Scientist: The target is an Aspergillus protein containing a beta/gamma crystallin Greek key domain, and the binder is a nanobody.

The target sequence is MRLALSFAASALLVTLTAAAPQAQPAPKVTIYNKGEYKGEQVTFAAKGECKSIAPRIESISIPGKSDVWCQVFNNRECQGEGGRVIVDSVAQFSVEEVYPAVICNVFRD

The starting nanobody is QVQLVESGGGLVQAEGSLRLSCLVSGDVFSLSVLGWYRQAPGKQREFVARIFTDDKTKYADSVRGRFTISKDNSKKTLYLQMGSLQPEDTAVYYCRLWWFPLYWGQGTQVTVSS

Backbone model:
């Protein structure tokens, strides 16, 4: 008997993964290029990736009680020192806050 | 570059108290989220407490009511006041800064004797 089991284990092997845990997918964050959650938007999972929107982020929606933290950046590449850390939605960044990009993660407790 | 320097660990009797400190270099202290983790021998590192930029706090259930996290922005120092200590609180305690890139302290040993 060949390793059809290993094959079955393979095909489905990780179907286990398909059943994907509720090791809860990372919460989704949305950034907007207008205030009050308007304009163009980019929605992404809080997985530590640099995300940007032109010309800048004017609002950001973070799910309540989601254990998300974000850091804003004054460049689109999230390079160098970042700006302030955000743990709640921001309905309007000030005109002086020119942040085209953000990195978001979850707290691991 | 950001550095975290922990102090205040040591040997203490059960039911005793101890205060841990974490000095954070740089101007990032007031702009970030800070907290404490601990690791007992043979166990995974576990969350202890966190303080947010608006001074709200979160505690692990095992320490709620006995430990208090606080900070002093002028001294750029994070604190963990530990009361009613038990042998089960014996661990290496780590300071953490949520900032890109993530930072950890070196750890300070707390040993609670019975």
């Amino acid at each position: 008997m060949r390793l059809a089991l290993s094959f079955a284990a393979s095909a489905l092997l990780v179907t286990l993964t398909a059943a994907a845990p509720q090791a809860q997918p990372a919460p989704k964050v949305t950034i907007y290029n207008k205030g009050e959650y308007k304009g163009e938007q980019v929605t992404f999972a809080a997985k530590g990736e640099c995300k940007s929107i032109a010309p800048r982020i004017e609002s950001i929606s973070i799910p309540g009680k989601s254990d998300v933290w974000c850091q804003v950046f004054n460049n689109r590449e999230c390079q160098g020192e970042g700006g302030r850390v955000i743990v709640d939605s921001v309905a309007q960044f000030s005109v002086e806050e020119v942040y085209p990009a953000v990195i978001c993660n979850v707290f691991r407790d | 570059q950001v550095q975290l320097v922990e102090s205040g660990g040591g040997l203490v009797q059960a039911e005793g108290s101890l205060r841990l400190s974490c000095l954070v270099s740089g101007d990032v202290f007031s702009l970030s989220v800070l907290g404490w983790y601990r690791q007992a021998p043979g166990k995974q590192r576990e969350f202890v407490a966190r303080i947010f930029t608006d001074d709200k706090t979160k505690y692990a259930d095992s320490v709620r009511g006995r430990f208090t996290i606080s900070k002093d922005n002028s001294k750029k120092t994070l604190y963990l006041q530990m009361g009613s200590l038990q042998p089960e609180d014996t661990a290496v305690y780590y300071c953490r800064l949520w900032w890109f890139p993530l930072y950890w302290g070196q750890g300070t040993q707390v040993t609670v004797s019975s």

What is the site like?

Colleague: It spans strands and loops, with target W69, V85, I103 and F107 offering hydrophobic surface and target D67, D88 and D109 offering negative charge. Unless I assign a residue to the target, it is the nanobody's, numbered sequentially rather than by an antibody scheme. All structures and binding effects here are computed, and none has been tested experimentally.

Scientist: Take the best design so far as the parent. Rate L to V at position 34 with K to R at position 56 as positive, negative or null for affinity.

Colleague: Positive, by prediction, so this mutant becomes the parent. Framework position 34 makes no lasting contact with either side chain. In CDR2, R56 forms a salt bridge with target D88 that lysine lacks. Arginine's longer reach probably helps, though the mutations aren't separated.

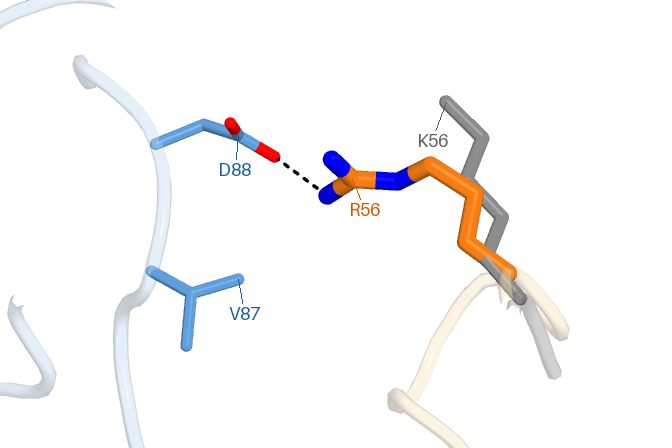
K to R at position 56, with the old side chain gray, the new one orange, and target V87 and D88 blue. In every panel, a dashed line is a polar contact in that particular model; a bond that most other predictions lack is treated as absent in the text.

Scientist: Is complex formation favoured or disfavoured by L to T at position 31 with L to G at position 102?

Colleague: Disfavoured in the model, so the parent stays. In CDR1, T31 keeps leucine's contact with target R84 and its backbone hydrogen bond to target V85. In CDR3, G102 gives up contact with target W69. Either mutation could be responsible.

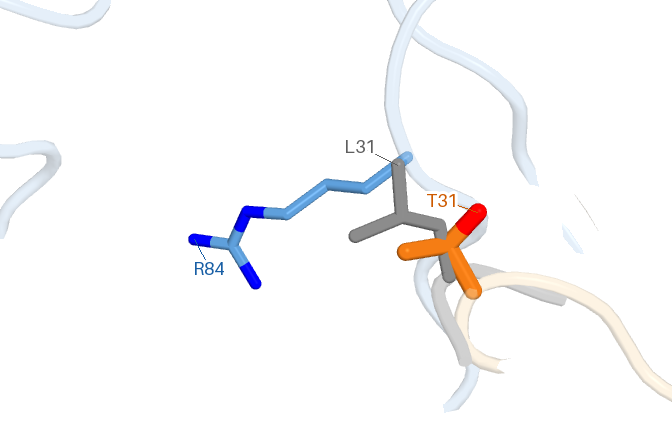
L to T at position 31, beside target R84.

Scientist: Tell me whether the mutant with S to T at position 32 and R to N at position 50 gains or loses affinity.

Colleague: It loses a great deal of predicted affinity. T32 in CDR1 sits more snugly against target V85, but N50 in CDR2 loses arginine's salt bridge to target D109 and only grazes target F107. Contacts of L31 with target R84, Y37 with target R108 and F47 with target D109 also go, although Y37 now meets that aspartate. Short, neutral asparagine seems a poor substitute here.

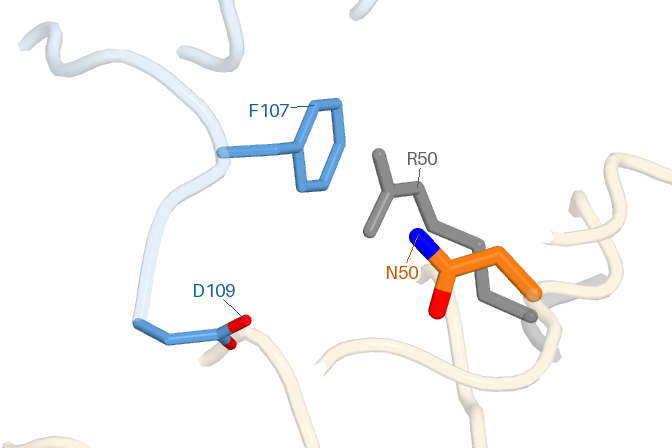
R to N at position 50, with target F107 and D109.

Scientist: How do you rate V to K at position 28 with L to Y at position 31?

Colleague: Strongly negative for predicted affinity. K28 in CDR1 forms a salt bridge with target E81, which valine only brushes, and Y31 keeps leucine's contacts. However, F100 loses its contact with target I103. A new, probably exposed salt bridge may be worth little if hydrophobic packing suffers elsewhere.

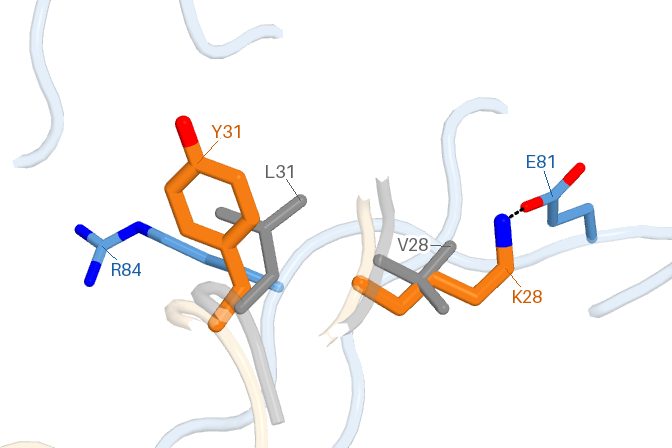
V to K at position 28 and L to Y at position 31, with target E81 and R84.

Scientist: Does F to Y at position 52 with W to F at position 98 favour the complex?

Colleague: It is predicted to, and both mutations carry forward. Y52 in CDR2 still rests against target V87 and F107, and F98 in CDR3 against target W69 and F107. R50 adds a salt bridge to target D67. The smaller ring at 98 may let the surfaces settle better, but the tyrosine could also contribute.

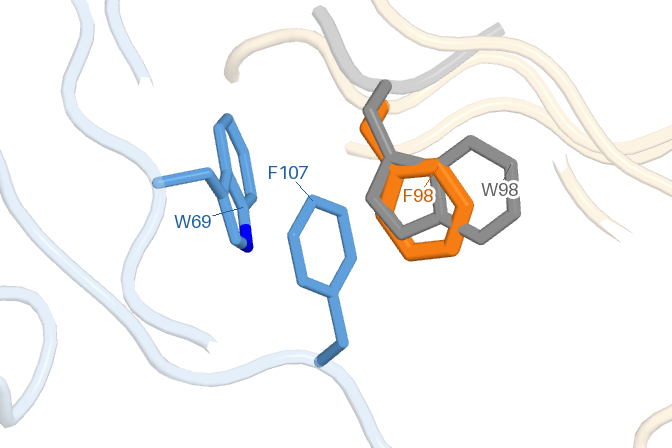
W to F at position 98, with target W69 and F107.

Scientist: Does V to F at position 28 with F to V at position 98 gain or lose affinity?

Colleague: It is expected to lose heavily. Position 28 still only skims target E81. V98 remains against target W69 and F107, but the bridge from R50 to target D67 disappears. I infer that valine offers those aromatic residues too little surface.

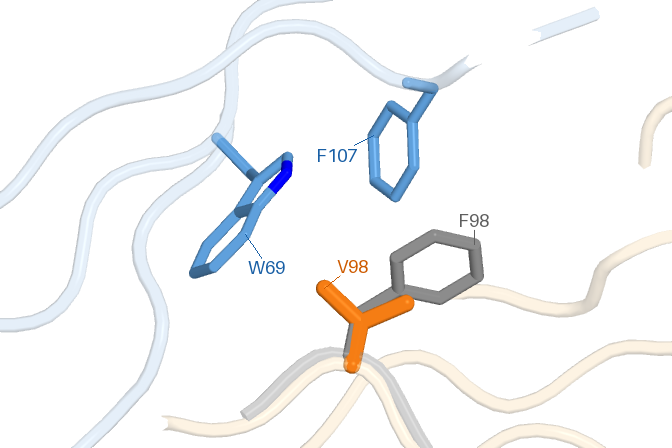
F to V at position 98, with target W69 and F107.

Scientist: Rate R to T at position 50 with Y to W at position 52.

Colleague: Strongly negative, as modelled, and the nanobody can't be placed reliably. The parent's R50 pairs with target D67 and D109 and, like Y52, lies against target F107. Threonine cannot supply that charge, and tryptophan might crowd the patch, but there are no trustworthy new contacts to confirm either idea.

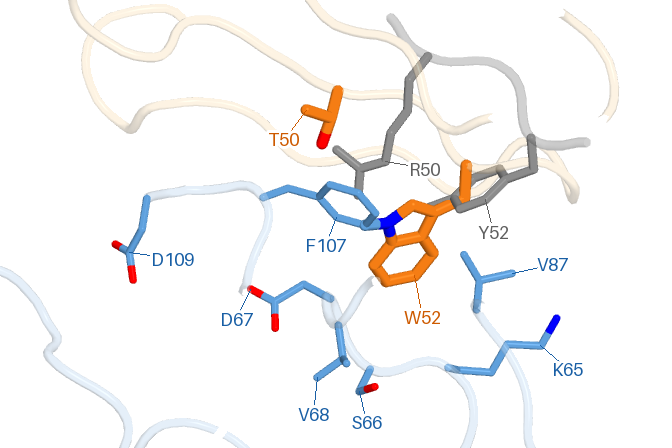
R to T at position 50 and Y to W at position 52, with target residues including D67, V87, F107 and D109.

Scientist: Is the complex favoured by L to W at position 31 with K to R at position 58?

Colleague: Disfavoured, by prediction. W31 preserves the contacts with target R84 and V85. In CDR2, R58 keeps lysine's salt bridge to target D67 but drops the one to target D109, suggesting that geometry matters as well as charge. Tryptophan's bulk may also cost something.

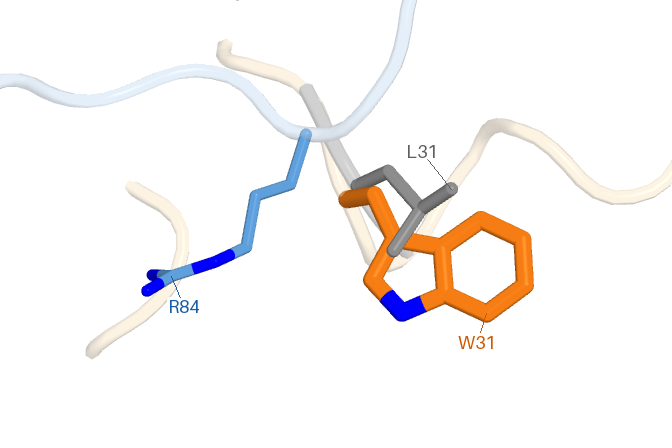
L to W at position 31, beside target R84.

Scientist: Tell me whether S to Y at position 32 with F to L at position 98 gains or loses affinity.

Colleague: Predicted affinity falls sharply, and no dependable arrangement of the complex emerges. Tyrosine adds a large ring where serine just reaches target V85, while leucine removes the ring facing target W69 and F107. Either could plausibly spoil the fit.

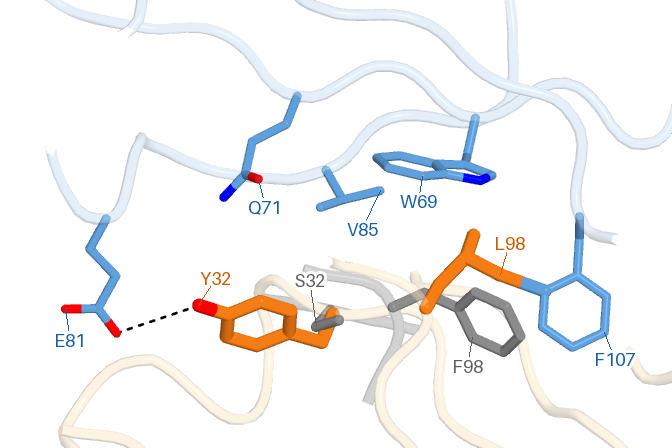
S to Y at position 32 and F to L at position 98, with target residues including W69, V85 and F107.

Scientist: What is your rating for R to S at position 56 with F to L at position 100?

Colleague: Negative, in the prediction. S56 loses the salt bridge to target D88. L100 in CDR3 keeps the backbone hydrogen bond to target Q71 and the contact with target I103, while its other packing moves from target Q71 to target W69 and F73. Since leucine stays engaged, the lost charge is my likelier suspect.

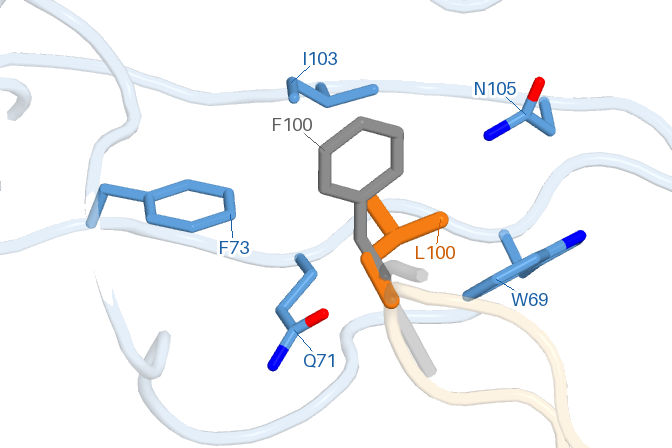
F to L at position 100, with target W69, Q71, F73, I103 and N105.

Scientist: Is complex formation favoured or disfavoured by L to K at position 31 with L to I at position 102?

Colleague: Neither; predicted binding is about the same, and the parent stays. K31 retains the contacts with target R84 and V85, perhaps because lysine's long stem can stand in for leucine. I102 no longer holds against target W69, which suggests that contact is dispensable.

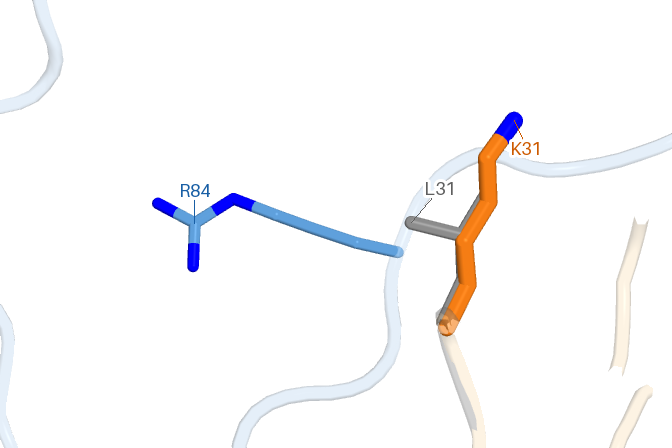
L to K at position 31, beside target R84.

Scientist: Does affinity rise or fall with L to Y at position 31 and F to L at position 98?

Colleague: It is predicted to fall steeply, with the complex too uncertain to read contacts from. In the parent, L31 meets target R84 and V85, and F98 meets target W69 and F107. Both mutations have already appeared in poor mutants, so I can't divide the blame.

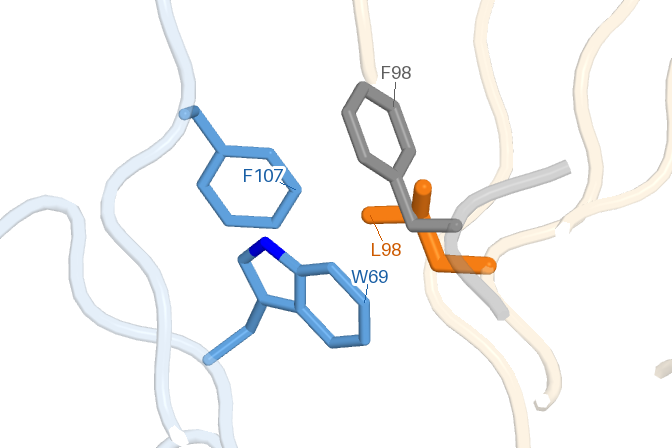
F to L at position 98, with target W69 and F107.

Scientist: Rate F to L at position 98 with F to Y at position 100.

Colleague: Strongly negative for expected affinity, again without a reliable placement. Tyrosine adds a hydroxyl to a ring that lies against target Q71 and I103, which may be unwelcome. But L98 keeps giving this result with different partners, pointing to the loss of its aromatic ring.

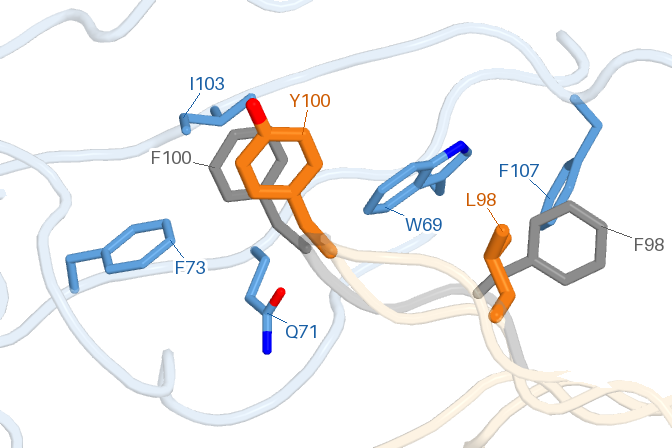
F to L at position 98 and F to Y at position 100, with target W69, Q71, F73, I103 and F107.

Scientist: Does R to K at position 50 with F to I at position 98 favour or disfavour the complex?

Colleague: It strongly disfavours it in the model, leaving the binding geometry unresolved. Lysine keeps the charge that suits target D67 and D109, and isoleucine stays hydrophobic. Both lack the flat faces of the residues they replace, which may matter beside target F107.

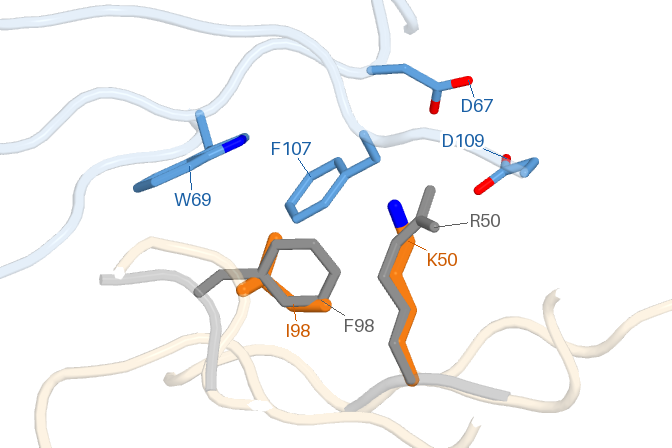
R to K at position 50 and F to I at position 98, laid onto the parent's pose, with target D67, W69, F107 and D109.

Scientist: Does the mutant with L to V at position 31 and S to T at position 32 gain or lose affinity?

Colleague: It loses predicted affinity. V31 maintains the contacts with target R84 and V85, and T32 presses closer to target V85 than serine does, so the contacts don't explain the loss. Both new side chains branch near the backbone, which might constrain CDR1.

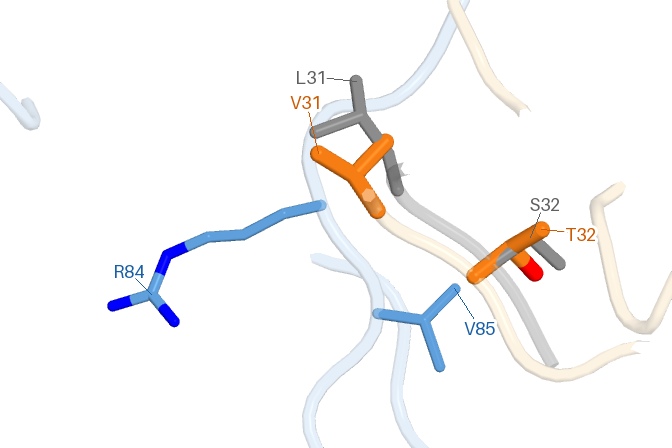
L to V at position 31 and S to T at position 32, with target R84 and V85.

Scientist: How do you rate S to A at position 32 with L to G at position 102?

Colleague: Positive for predicted affinity, making this the new parent. A32 touches target V85 as lightly as serine does, and G102 loses the contact with target W69, so the contacts offer no clear reason. Small, nonpolar alanine may suit that valine. The result also casts suspicion on T31 in the earlier G102 mutant.

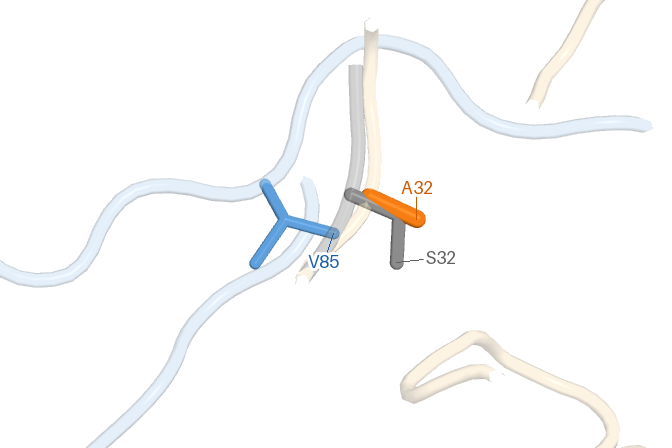
S to A at position 32, beside target V85.

Scientist: Is the complex favoured by Y to F at position 52 with F to R at position 100?

Colleague: Strongly disfavoured, by prediction. F52 still meets target F107. R100 keeps the hydrogen bond to target Q71 and contact with target I103, but loses the ring's packing against target W69 and Q71. W99 trades target G82 for target E81, and R50 releases target D67. A charge probably fits poorly in the largely hydrophobic spot around position 100.

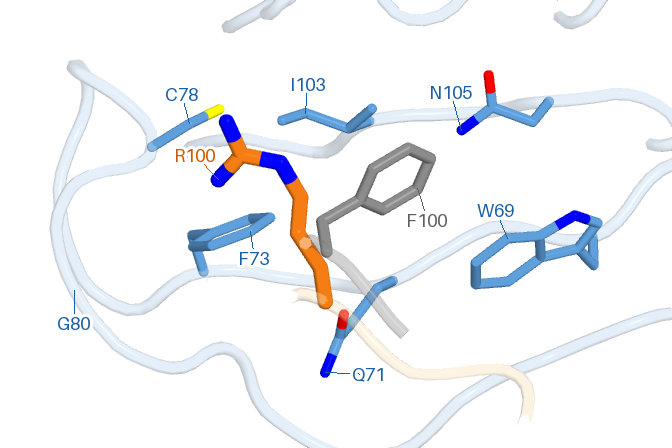
F to R at position 100, with target residues including W69, Q71, F73 and I103.

Scientist: Tell me whether R to K at position 56 with F to W at position 98 gains or loses affinity.

Colleague: It loses affinity in the model. Both mutations restore starting residues. K56 lacks the bridge to target D88. W98 still lies against target W69 and F107, but R50 loses target D67, while W99 picks up target E81. This supports R56 and F98 as a pair without separating their contributions.

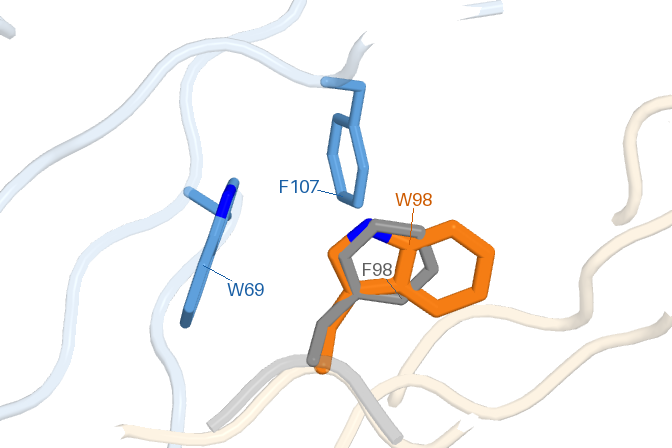
F to W at position 98, with target W69 and F107.

Scientist: Rate Y to W at position 52 with F to A at position 100.

Colleague: Strongly negative, as computed. W52 stays against target F107, but A100 merely brushes target Q71, E81, G83 and V85. The nanobody shifts, losing L31's hydrogen bond to target V85 and R50's bridge to target D67, though D54 escapes the like charge of target D88. The ring of F100, against target W69, Q71 and I103, probably helps anchor the parent.

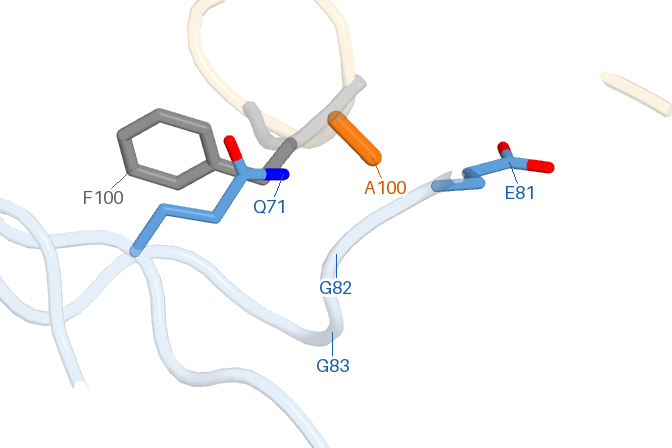
F to A at position 100, with the parent laid onto the new pose beside target Q71, E81, G82 and G83.

Scientist: Which design is best overall?

Colleague: The one that carries A32, V34, Y52, R56, F98 and G102. It is predicted to bind far better than the start, with a confidently modelled interface.

Its sequence is QVQLVESGGGLVQAEGSLRLSCLVSGDVFSLAVVGWYRQAPGKQREFVARIYTDDRTKYADSVRGRFTISKDNSKKTLYLQMGSLQPEDTAVYYCRLFWFPGYWGQGTQVTVSS

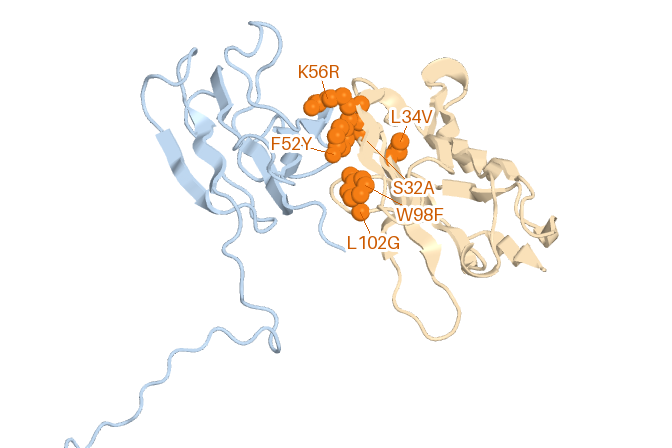
The whole final complex, with the target pale blue, the nanobody pale orange, and side chains that differ from the start as orange spheres.

Scientist: What does this target want from a binder?

Colleague: The predictions favour an aromatic CDR3. F98 lies against target W69 and F107, and F100 against target W69, Q71 and I103. W99, which is never mutated, covers target Q71, G82, G83 and V85.

They also favour positive charge in CDR2, with R50 and K58 pairing with target D67, and R56 with target D88. R50, Y52 and CDR1's V33 gather around target F107. Elsewhere in CDR1, they favour leucine at 31, whose backbone bonds to target V85, though lysine seems tolerated, and a small residue such as alanine at 32.

Because the mutations come in pairs, individual preferences remain inferences. Still, the predictions argue against aliphatic residues at 98, arginine or alanine at 100, replacing the arginines at 50 and 56, and aromatic or beta-branched side chains at 31 and 32.